# Designing a minibinder for a plasmid stabilization protein

A phenylalanine stands on a loop of the target, a plasmid stabilization protein from Gammaproteobacteria, with side chains from the starting binder gathered around its ring. The rest of the site spreads over neighboring strands, loops and helices, mixing hydrophobic and charged groups. The binder is a helical protein of 71 residues. Every structure and binding outcome described here is a computational prediction, not a measurement.

Target sequence: MANYLVQKAASFRLDEIYQYSLNQWGEKKAKVYISELFDTFSTIEKNKLLSRSIPSEFSVRGYYYQHKKHFVYWKYLKSGEIGIVTILHQRMHQLKHFKNLPVV

Starting binder: MSEEEFEKAKKEILELIKNIKKEEDIAFVLAALAKKKKMSKKDIKRLIKEVSEERGLDEELVLFVFSIGYQ

Predicted complex (target, then binder):
């Protein structure tokens, strides 16, 4: 039986994605997209080799998988199940360059 | 870095994030600052811990997302 847990941060992100999609495309398309994200969680759980690891000097053992414009980030839990940690829009990577950091 | 330099960096990051509520956004700002200042791993871990404590953040989540942005 496939098992994954949606963690608190990912649950908040799902709500935000739903509300944004609802406003932009209407209820039918918003529900379809949320369903696709849950299908993605199942795909991740069943096919872990499709995910890429997050390189980290800080001993963070995390992974990610892209669905359309979103990156689904996950990790192994102590139970042996996976935890869906968060979901980030690909534009969040633009913050890596930090072009607008105020000088203090 | 020296203790004085560390405290300046901490003050700078706290000012930069003062109006940012989401832990993920804060983590990306931390990653950018840590790269700009070329902070050691030890100083980075300390900064994340102290900022998370001051702002009441989930340190594990902040570190996880920091690692995404630090690459």
């Amino acid at each position: 039986m496939a098992n994954y847990l949606v963690q608190k941060a990912a649950s908040f992100r799902l709500d935000e994605i739903y509300q944004y999609s609802l406003n932009q495309w209407g209820e039918k398309k918003a529900k379809v997209y949320i369903s696709e994200l849950f299908d993605t969680f199942s795909t991740i759980e069943k096919n872990k080799l499709l995910s890429r690891s997050i390189p980290s000097e800080f001993s963070v053992r995390g992974y990610y998988y892209q669905h359309k414009k979103h990156f689904v980030y996950w990790k192994y839990l102590k139970s042996g199940e996976i935890g869906i940690v968060t979901i980030l829009h690909q534009r969040m990577h633009q913050l890596k360059h930090f072009k607008n950091l105020p000088v203090v | 870095m020296s203790e004085e330099e560390f405290e300046k960096a901490k003050k700078e990051i706290l000012e930069l994030i003062k109006n940012i509520k989401k832990e993920e956004d804060i983590a990306f700002v931390l990653a950018a600052l840590a790269k700009k200042k070329k902070m050691s791993k030890k100083d980075i871990k300390r900064l994340i811990k102290e900022v998370s404590e001051e702002r009441g953040l989930d340190e594990e989540l902040v570190l996880f997302v920091f690692s995404i942005g630090y690459q």

Each round edits the best design so far, called the parent, and is judged against it. Residues belong to the binder unless identified as the target's.

## Round 1: Phe64Leu + Gly69Asp

A note on Phe64Leu + Gly69Asp: predicted binding goes down sharply. In the parent, Phe64 of helix 4 rests against target Ile54, Val60, Gly62, Tyr73 and Val85, while Gly69 only grazes target Lys96. The variant yields no reliable bound arrangement, so its contacts cannot be read. Leucine may cover this broad patch poorly, or aspartate may be unwelcome where there was no side chain; the pair cannot tell us which.

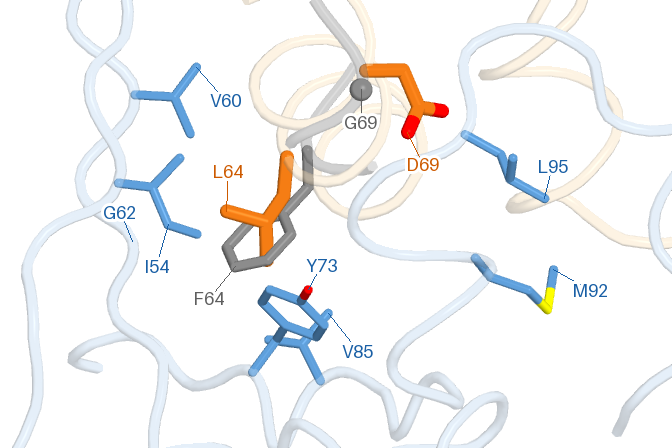
Phe64Leu + Gly69Asp near target Ile54, Val60, Tyr73 and Val85, with old side chains in gray, new ones in orange and target residues in blue. Here and below, any dashes link polar atoms that lie close in one sampled model; the discussion ignores those that don't recur across predictions.

## Round 2: Asp25Glu + Phe28Glu

Asp25Glu + Phe28Glu, in helix 2 of the binder, is predicted to disfavor binding. Residue 25 brushes target Met92 both before and after. Residue 28 leaves target Leu88 and Met92 for target Phe98, and the hydrogen bond from Lys35 to the backbone of target Lys96 disappears. A carboxylate is a poor substitute for a ring among nonpolar groups, though this round does not separate the edits.

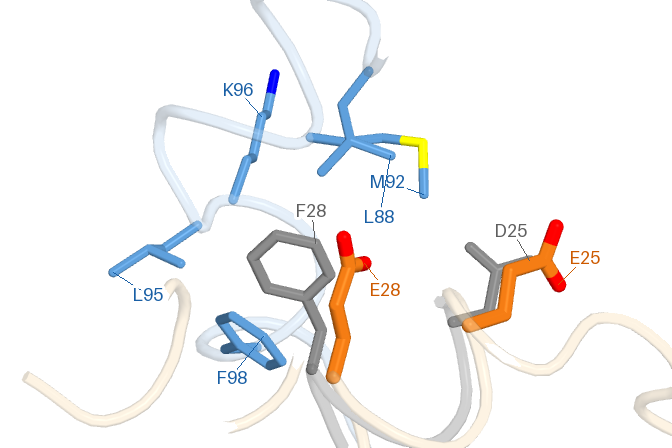
Asp25Glu + Phe28Glu beside target Leu88, Met92 and Phe98.

## Round 3: Phe64Ala

Consider Phe64Ala, which worsens predicted binding. Of the patch that the ring covers, alanine reaches only target Tyr73. Val65 and Ile68 find new partners in target Leu88 and Tyr64, respectively, but Lys35, Leu61 and Ser67 each lose a contact. The broad aromatic side chain appears to supply packing that its neighbors cannot replace.

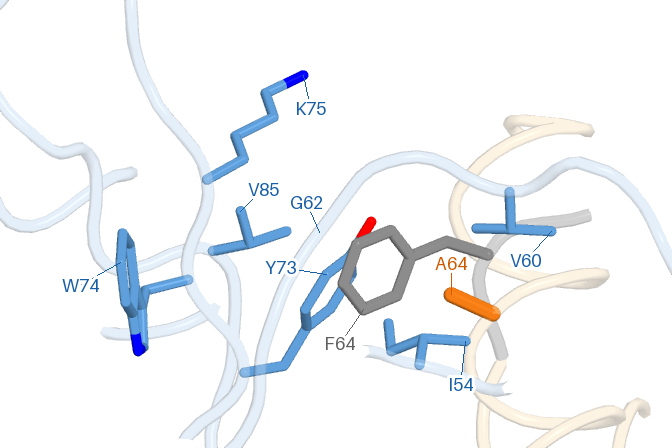
Phe64Ala with target Ile54, Val60, Gly62, Tyr73 and Val85.

## Round 4: Val29Arg + Leu61Lys

With Val29Arg + Leu61Lys, the modelled complex seems more loosely bound. In the parent, Val29 of helix 2 meets target Phe98, and Leu61 of helix 4 meets target Ala9. The new arginine merely skims target Lys99, and the new lysine target Gln7 and Lys8. Both edits trade a nonpolar contact for a positive charge near a target lysine, so either could be responsible.

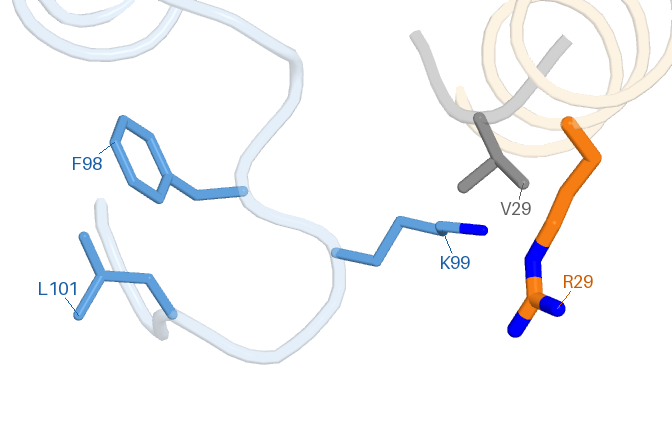
Val29Arg near target Phe98, Lys99 and Leu101.

## Round 5: Glu23Asp + Ala32Asn

The change is Glu23Asp + Ala32Asn, and the binder's predicted hold on the target becomes tighter. Both positions lie in helix 2. Residue 23 has no lasting contact in either form, while Asn32 comes just within reach of target Lys96 and Leu101, which alanine does not. The Lys35 hydrogen bond to the target backbone is lost. These contacts do not explain the gain, and neither edit can claim it alone. Both are carried forward in the new parent.

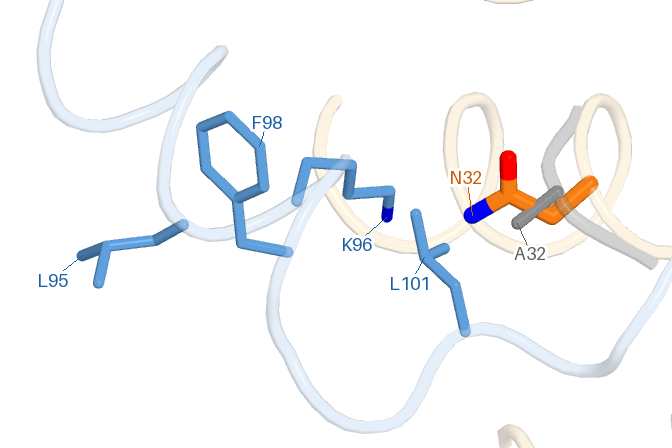
Ala32Asn near target Leu95, Lys96, Phe98 and Leu101.

## Round 6: Leu61Val

The Leu61Val variant is predicted to bind much less avidly than the parent. Valine still touches target Ala9, although Ser67, farther along helix 4, loses contact with target Val60. So small a difference hardly accounts for the drop. Valine is shorter and less favorable in helices than leucine, and may alter how this helix sits.

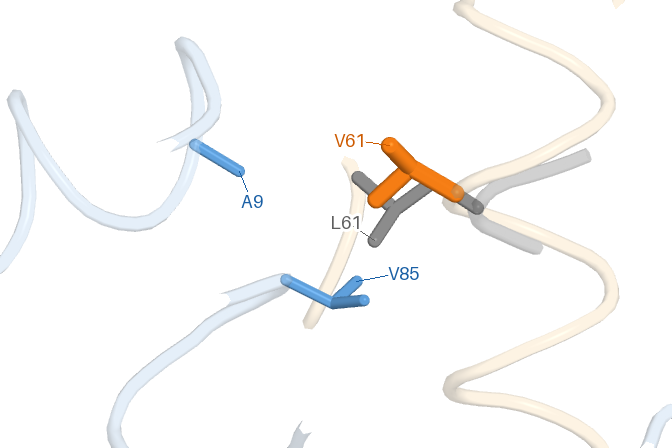
Leu61Val with target Ala9 and Val85.

## Round 7: Glu24Phe

For Glu24Phe, predicted binding goes down steeply. Glu24, in helix 2, forms a hydrogen bond with target Thr86. Phenylalanine gives this up and lies against target Arg13 and Leu88. The ring finds a surface to cover, but this partly polar spot may also require a group that can form hydrogen bonds.

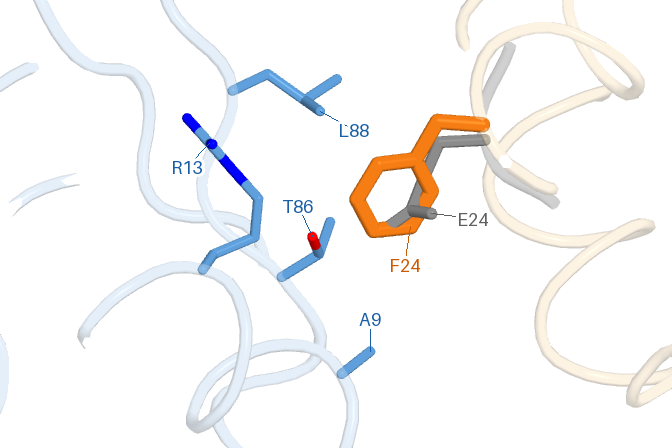
Glu24Phe among target Ala9, Arg13, Thr86 and Leu88.

## Round 8: Phe28Glu

Phe28Glu, within the binding region, strongly disfavors binding in the prediction. In the current parent, the ring contacts target Leu88, His93 and Lys96; glutamate keeps no stable partner. Helix 4 also suffers: Leu63 and Phe64 lose target Val60, and Ser67 loses its hydrogen bond to target Ser56. Now isolated, the edit suggests that Phe28 helps seat the whole binder.

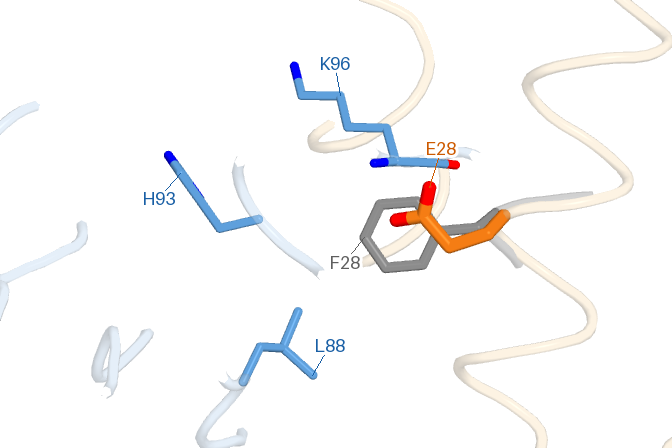
Phe28Glu beside target Leu88, His93 and Lys96.

## Round 9: Phe28Gln

Take Phe28Gln, which tends to worsen binding in the model. Glutamine abandons the ring's partners and leans on target Phe98. It resembles glutamate in shape but is neutral, and its penalty is milder. Charge therefore seems to be only part of the problem, with the missing aromatic surface a likely remainder.

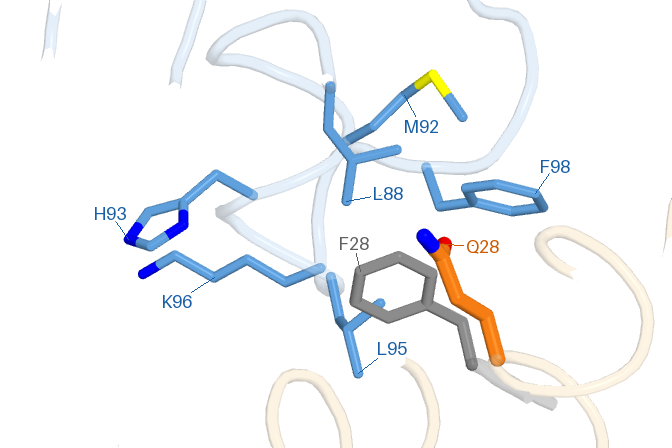
Phe28Gln with target Leu88, His93, Lys96 and Phe98.

## Round 10: Phe28Lys + Ser67Ala

With Phe28Lys + Ser67Ala, the complex is predicted to be more loosely bound. Lys28 lies against target Met92 and Phe98 instead of the ring's partners. In helix 4, Ala67 retains contact with target Val60 but has no hydroxyl to bond with target Ser56. The result agrees with a preference for phenylalanine at 28, although the cost cannot be divided between the edits.

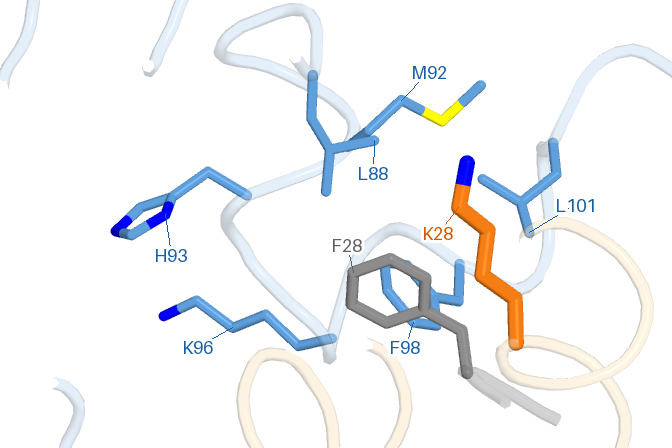
Phe28Lys near target Leu88, Met92, His93 and Phe98.

## Round 11: Glu24Tyr

Here the change is Glu24Tyr, and the expected hold on the target is tighter. In place of the bond to target Thr86, tyrosine rests against target Arg13, Leu88 and Met92 and forms a hydrogen bond with target Glu16. An unfavorable approach between Lys22 and target Arg13, both positive, also disappears.

Compare round 7, which starts from the same parent. Tyrosine differs from phenylalanine only by a hydroxyl, which apparently lets the ring pack while satisfying a polar neighbor. Tyr24 joins the parent.

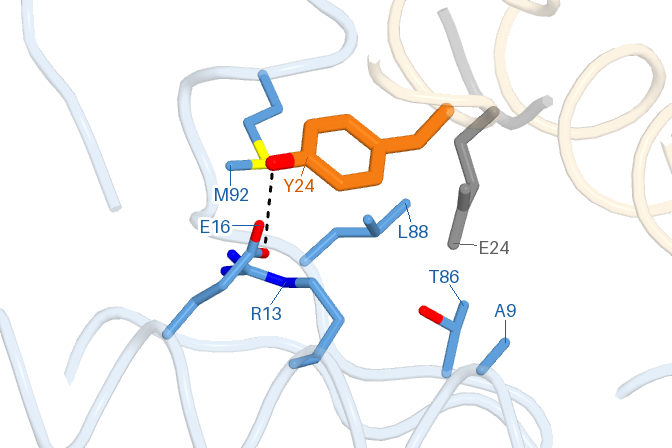
Glu24Tyr among target Arg13, Glu16, Thr86, Leu88 and Met92.

## Round 12: Phe66Trp

The Phe66Trp variant is expected to bind far less avidly than the parent. Phe66, in helix 4, is one of the side chains surrounding target Phe58, the loop phenylalanine. With tryptophan, the complex cannot be modelled with confidence. The larger indole may crowd this cluster or the binder's own core, but there is no dependable structure to check.

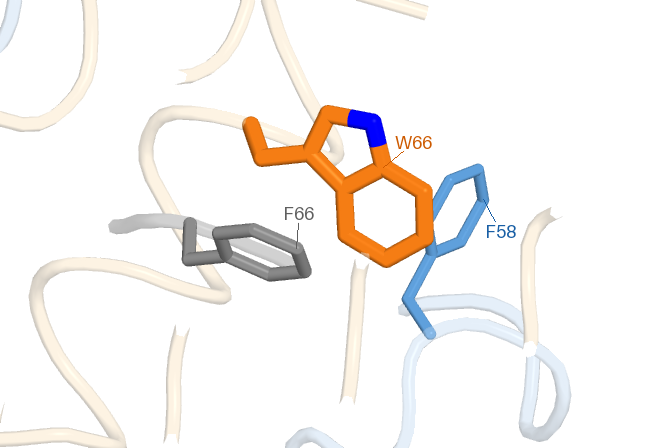
Phe66Trp beside target Phe58.

## Round 13: Lys22Gln + Lys36Leu

With Lys22Gln + Lys36Leu, computed binding goes down greatly. Lys22, in the loop before helix 2, forms a salt bridge with target Glu16, which glutamine reduces to a hydrogen bond. Residue 36, in helix 2, goes from no regular partner to a faint touch on target Pro102. Tyr24 also loses its bond to target Glu16, while Phe28 and Leu63 lose some packing. Weakened pairing around that glutamate is a plausible cause, but Leu36 may contribute.

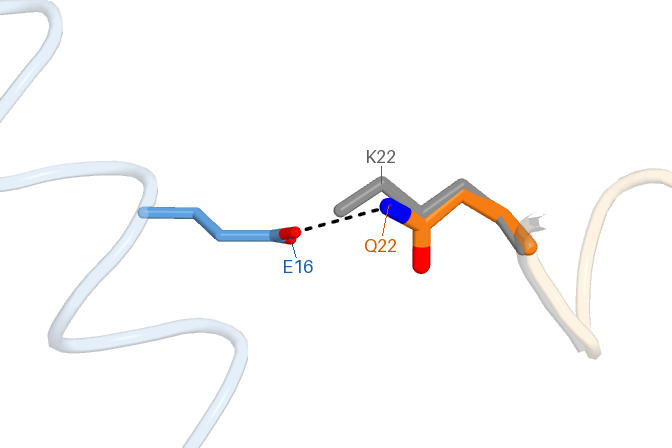
Lys22Gln next to target Glu16.

## Round 14: Tyr70His

Tyr70His, in helix 4, is predicted to disfavor binding strongly. Histidine still meets target Phe58, as tyrosine does, and the only contact lost is the hydrogen bond from Ser67 to target Ser56. That says little about so large a decline. The smaller, more polar ring may cover the target's phenylalanine less well.

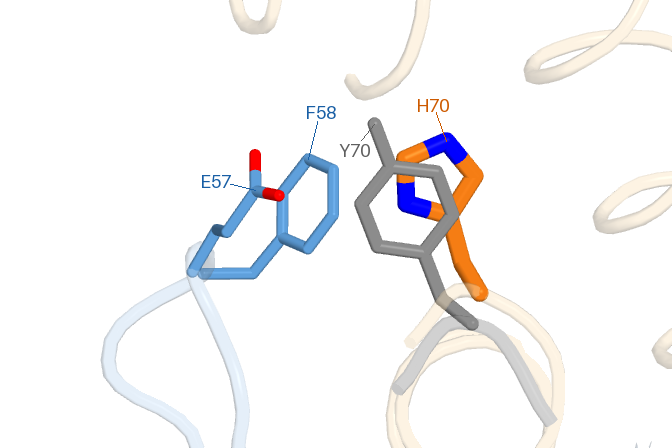
Tyr70His beside target Glu57 and Phe58.

## Round 15: Tyr24Asp

Consider Tyr24Asp, which greatly worsens predicted binding. Aspartate forms a salt bridge with target Arg13 and a hydrogen bond with target Thr86, and Asp25 also pairs with that arginine. However, the binder shifts position, tyrosine's packing and its bond to target Glu16 vanish, and Lys22 again approaches target Arg13. Phe28 and Ser67 lose contacts too. New salt bridges apparently cannot make up for a well-fitted ring.

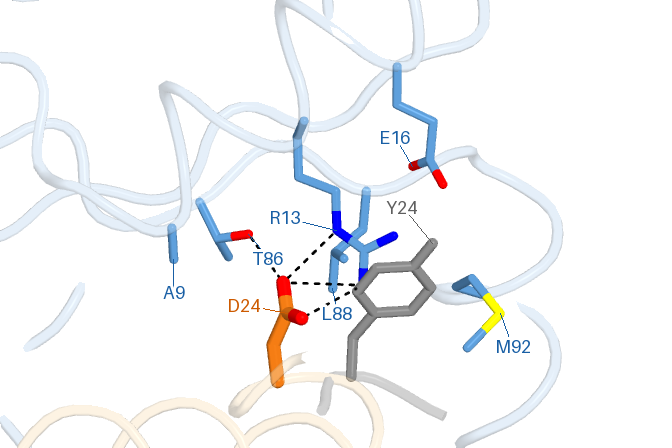
Tyr24Asp among target Arg13, Glu16, Thr86, Leu88 and Met92.

## Round 16: Lys22Asn

With Lys22Asn, the modelled complex seems much more loosely bound. Asparagine is short and neutral, and the salt bridge to target Glu16 goes without replacement. No other contact is lost, which points to lysine's reach and positive charge as the useful features. Round 13 fits the same reading.

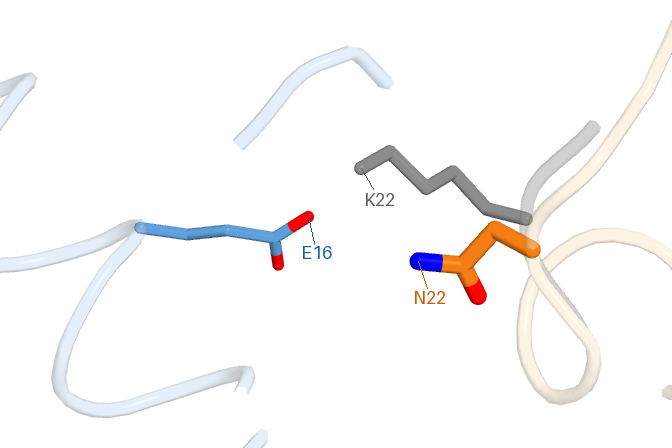
Lys22Asn next to target Glu16.

## Round 17: Lys36Arg

The change is Lys36Arg, and the computed hold on the target is looser. The charge is preserved, and neither side chain engages the target consistently. Phe28 loses contact with target His93, hinting at an indirect effect along helix 2, but the cause remains unclear.

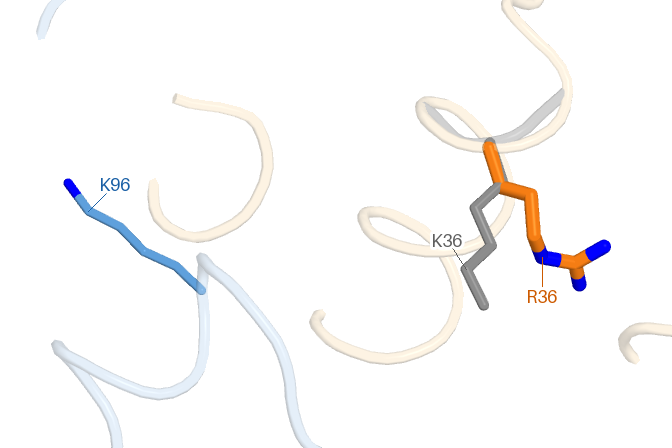
Lys36Arg with target Lys96.

## Round 18: Glu60Lys

The Glu60Lys variant is likely, by prediction, to bind far less avidly than the parent. Glu60, in helix 4, forms a salt bridge with Lys75 on a target strand, whereas lysine finds no partner. Reversing the charge removes an attraction and may add repulsion.

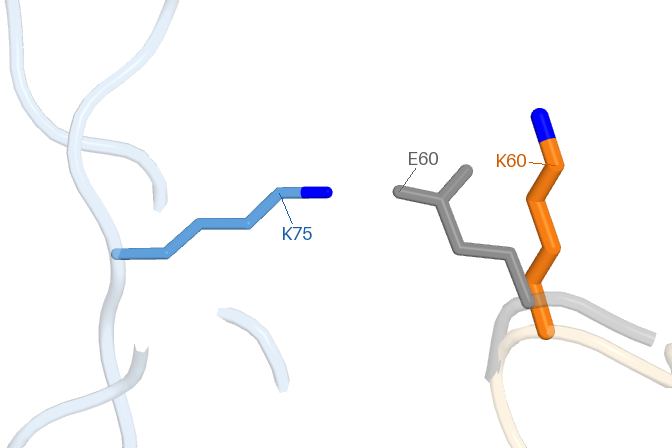
Glu60Lys near target Lys75.

## Round 19: Ser67Val

A note on Ser67Val: predicted binding goes up. Serine forms a hydrogen bond with target Ser56 and touches target Val60; valine forgoes the bond and nestles against target Glu57 and Val60. Lys41, in helix 3, switches from the backbone of target Glu57 to a salt bridge with its side chain, while Ile68 loses target Ile54. Added nonpolar bulk and the new charge pair probably outweigh the losses. The edit is kept.

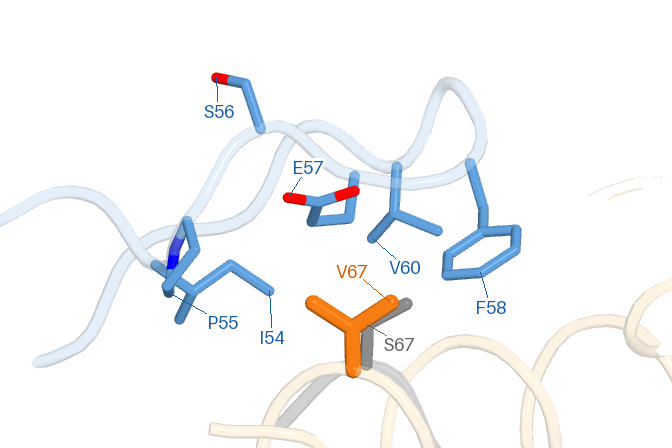
Ser67Val against target Ser56, Glu57, Phe58 and Val60.

## The final design

The best design overall carries Glu23Asp + Glu24Tyr + Ala32Asn + Ser67Val. It is predicted to bind far better than the starting binder, and its interface is modelled with confidence. In this complex, Asn32 rests against target Leu95.

Final binder: MSEEEFEKAKKEILELIKNIKKDYDIAFVLANLAKKKKMSKKDIKRLIKEVSEERGLDEELVLFVFVIGYQ

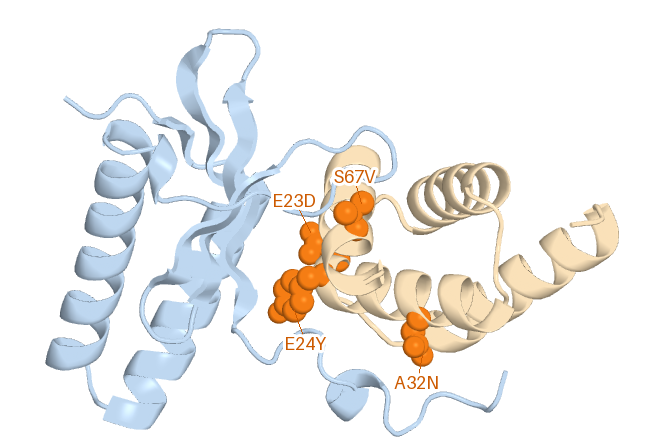
The whole final complex, with the target in pale blue, the binder in pale orange and side chains that differ from the start as orange spheres.

## What this target wants from a binder

The predictions favor aromatic and nonpolar coverage of the target's hydrophobic surfaces. Target Phe58 is enclosed by Ile44, Leu63, Phe66, Tyr70 and the chains of Lys41 and Lys45. Nearby, Phe64 covers the patch around target Val60 and Tyr73, valine outdoes serine at 67, and leucine suits 61, against target Ala9. On helix 2, target Leu88 and Met92 favor phenylalanine at 28 and tyrosine at 24, where the hydroxyl can reach target Glu16.

They also favor complementary charges: Lys22 for target Glu16, Glu60 for target Lys75 and, though never edited directly, Lys41 for target Glu57. Asp23 and Asn32 are supported only as a pair.

The changes to avoid, according to the predictions, are polar or charged replacements at 28, phenylalanine or aspartate at 24, smaller side chains at 61, 64 or 70, tryptophan at 66, and loss of the charge pairs at 22 and 60. Even arginine for lysine at 36 carries a predicted cost, so a conservative edit is not necessarily a harmless one.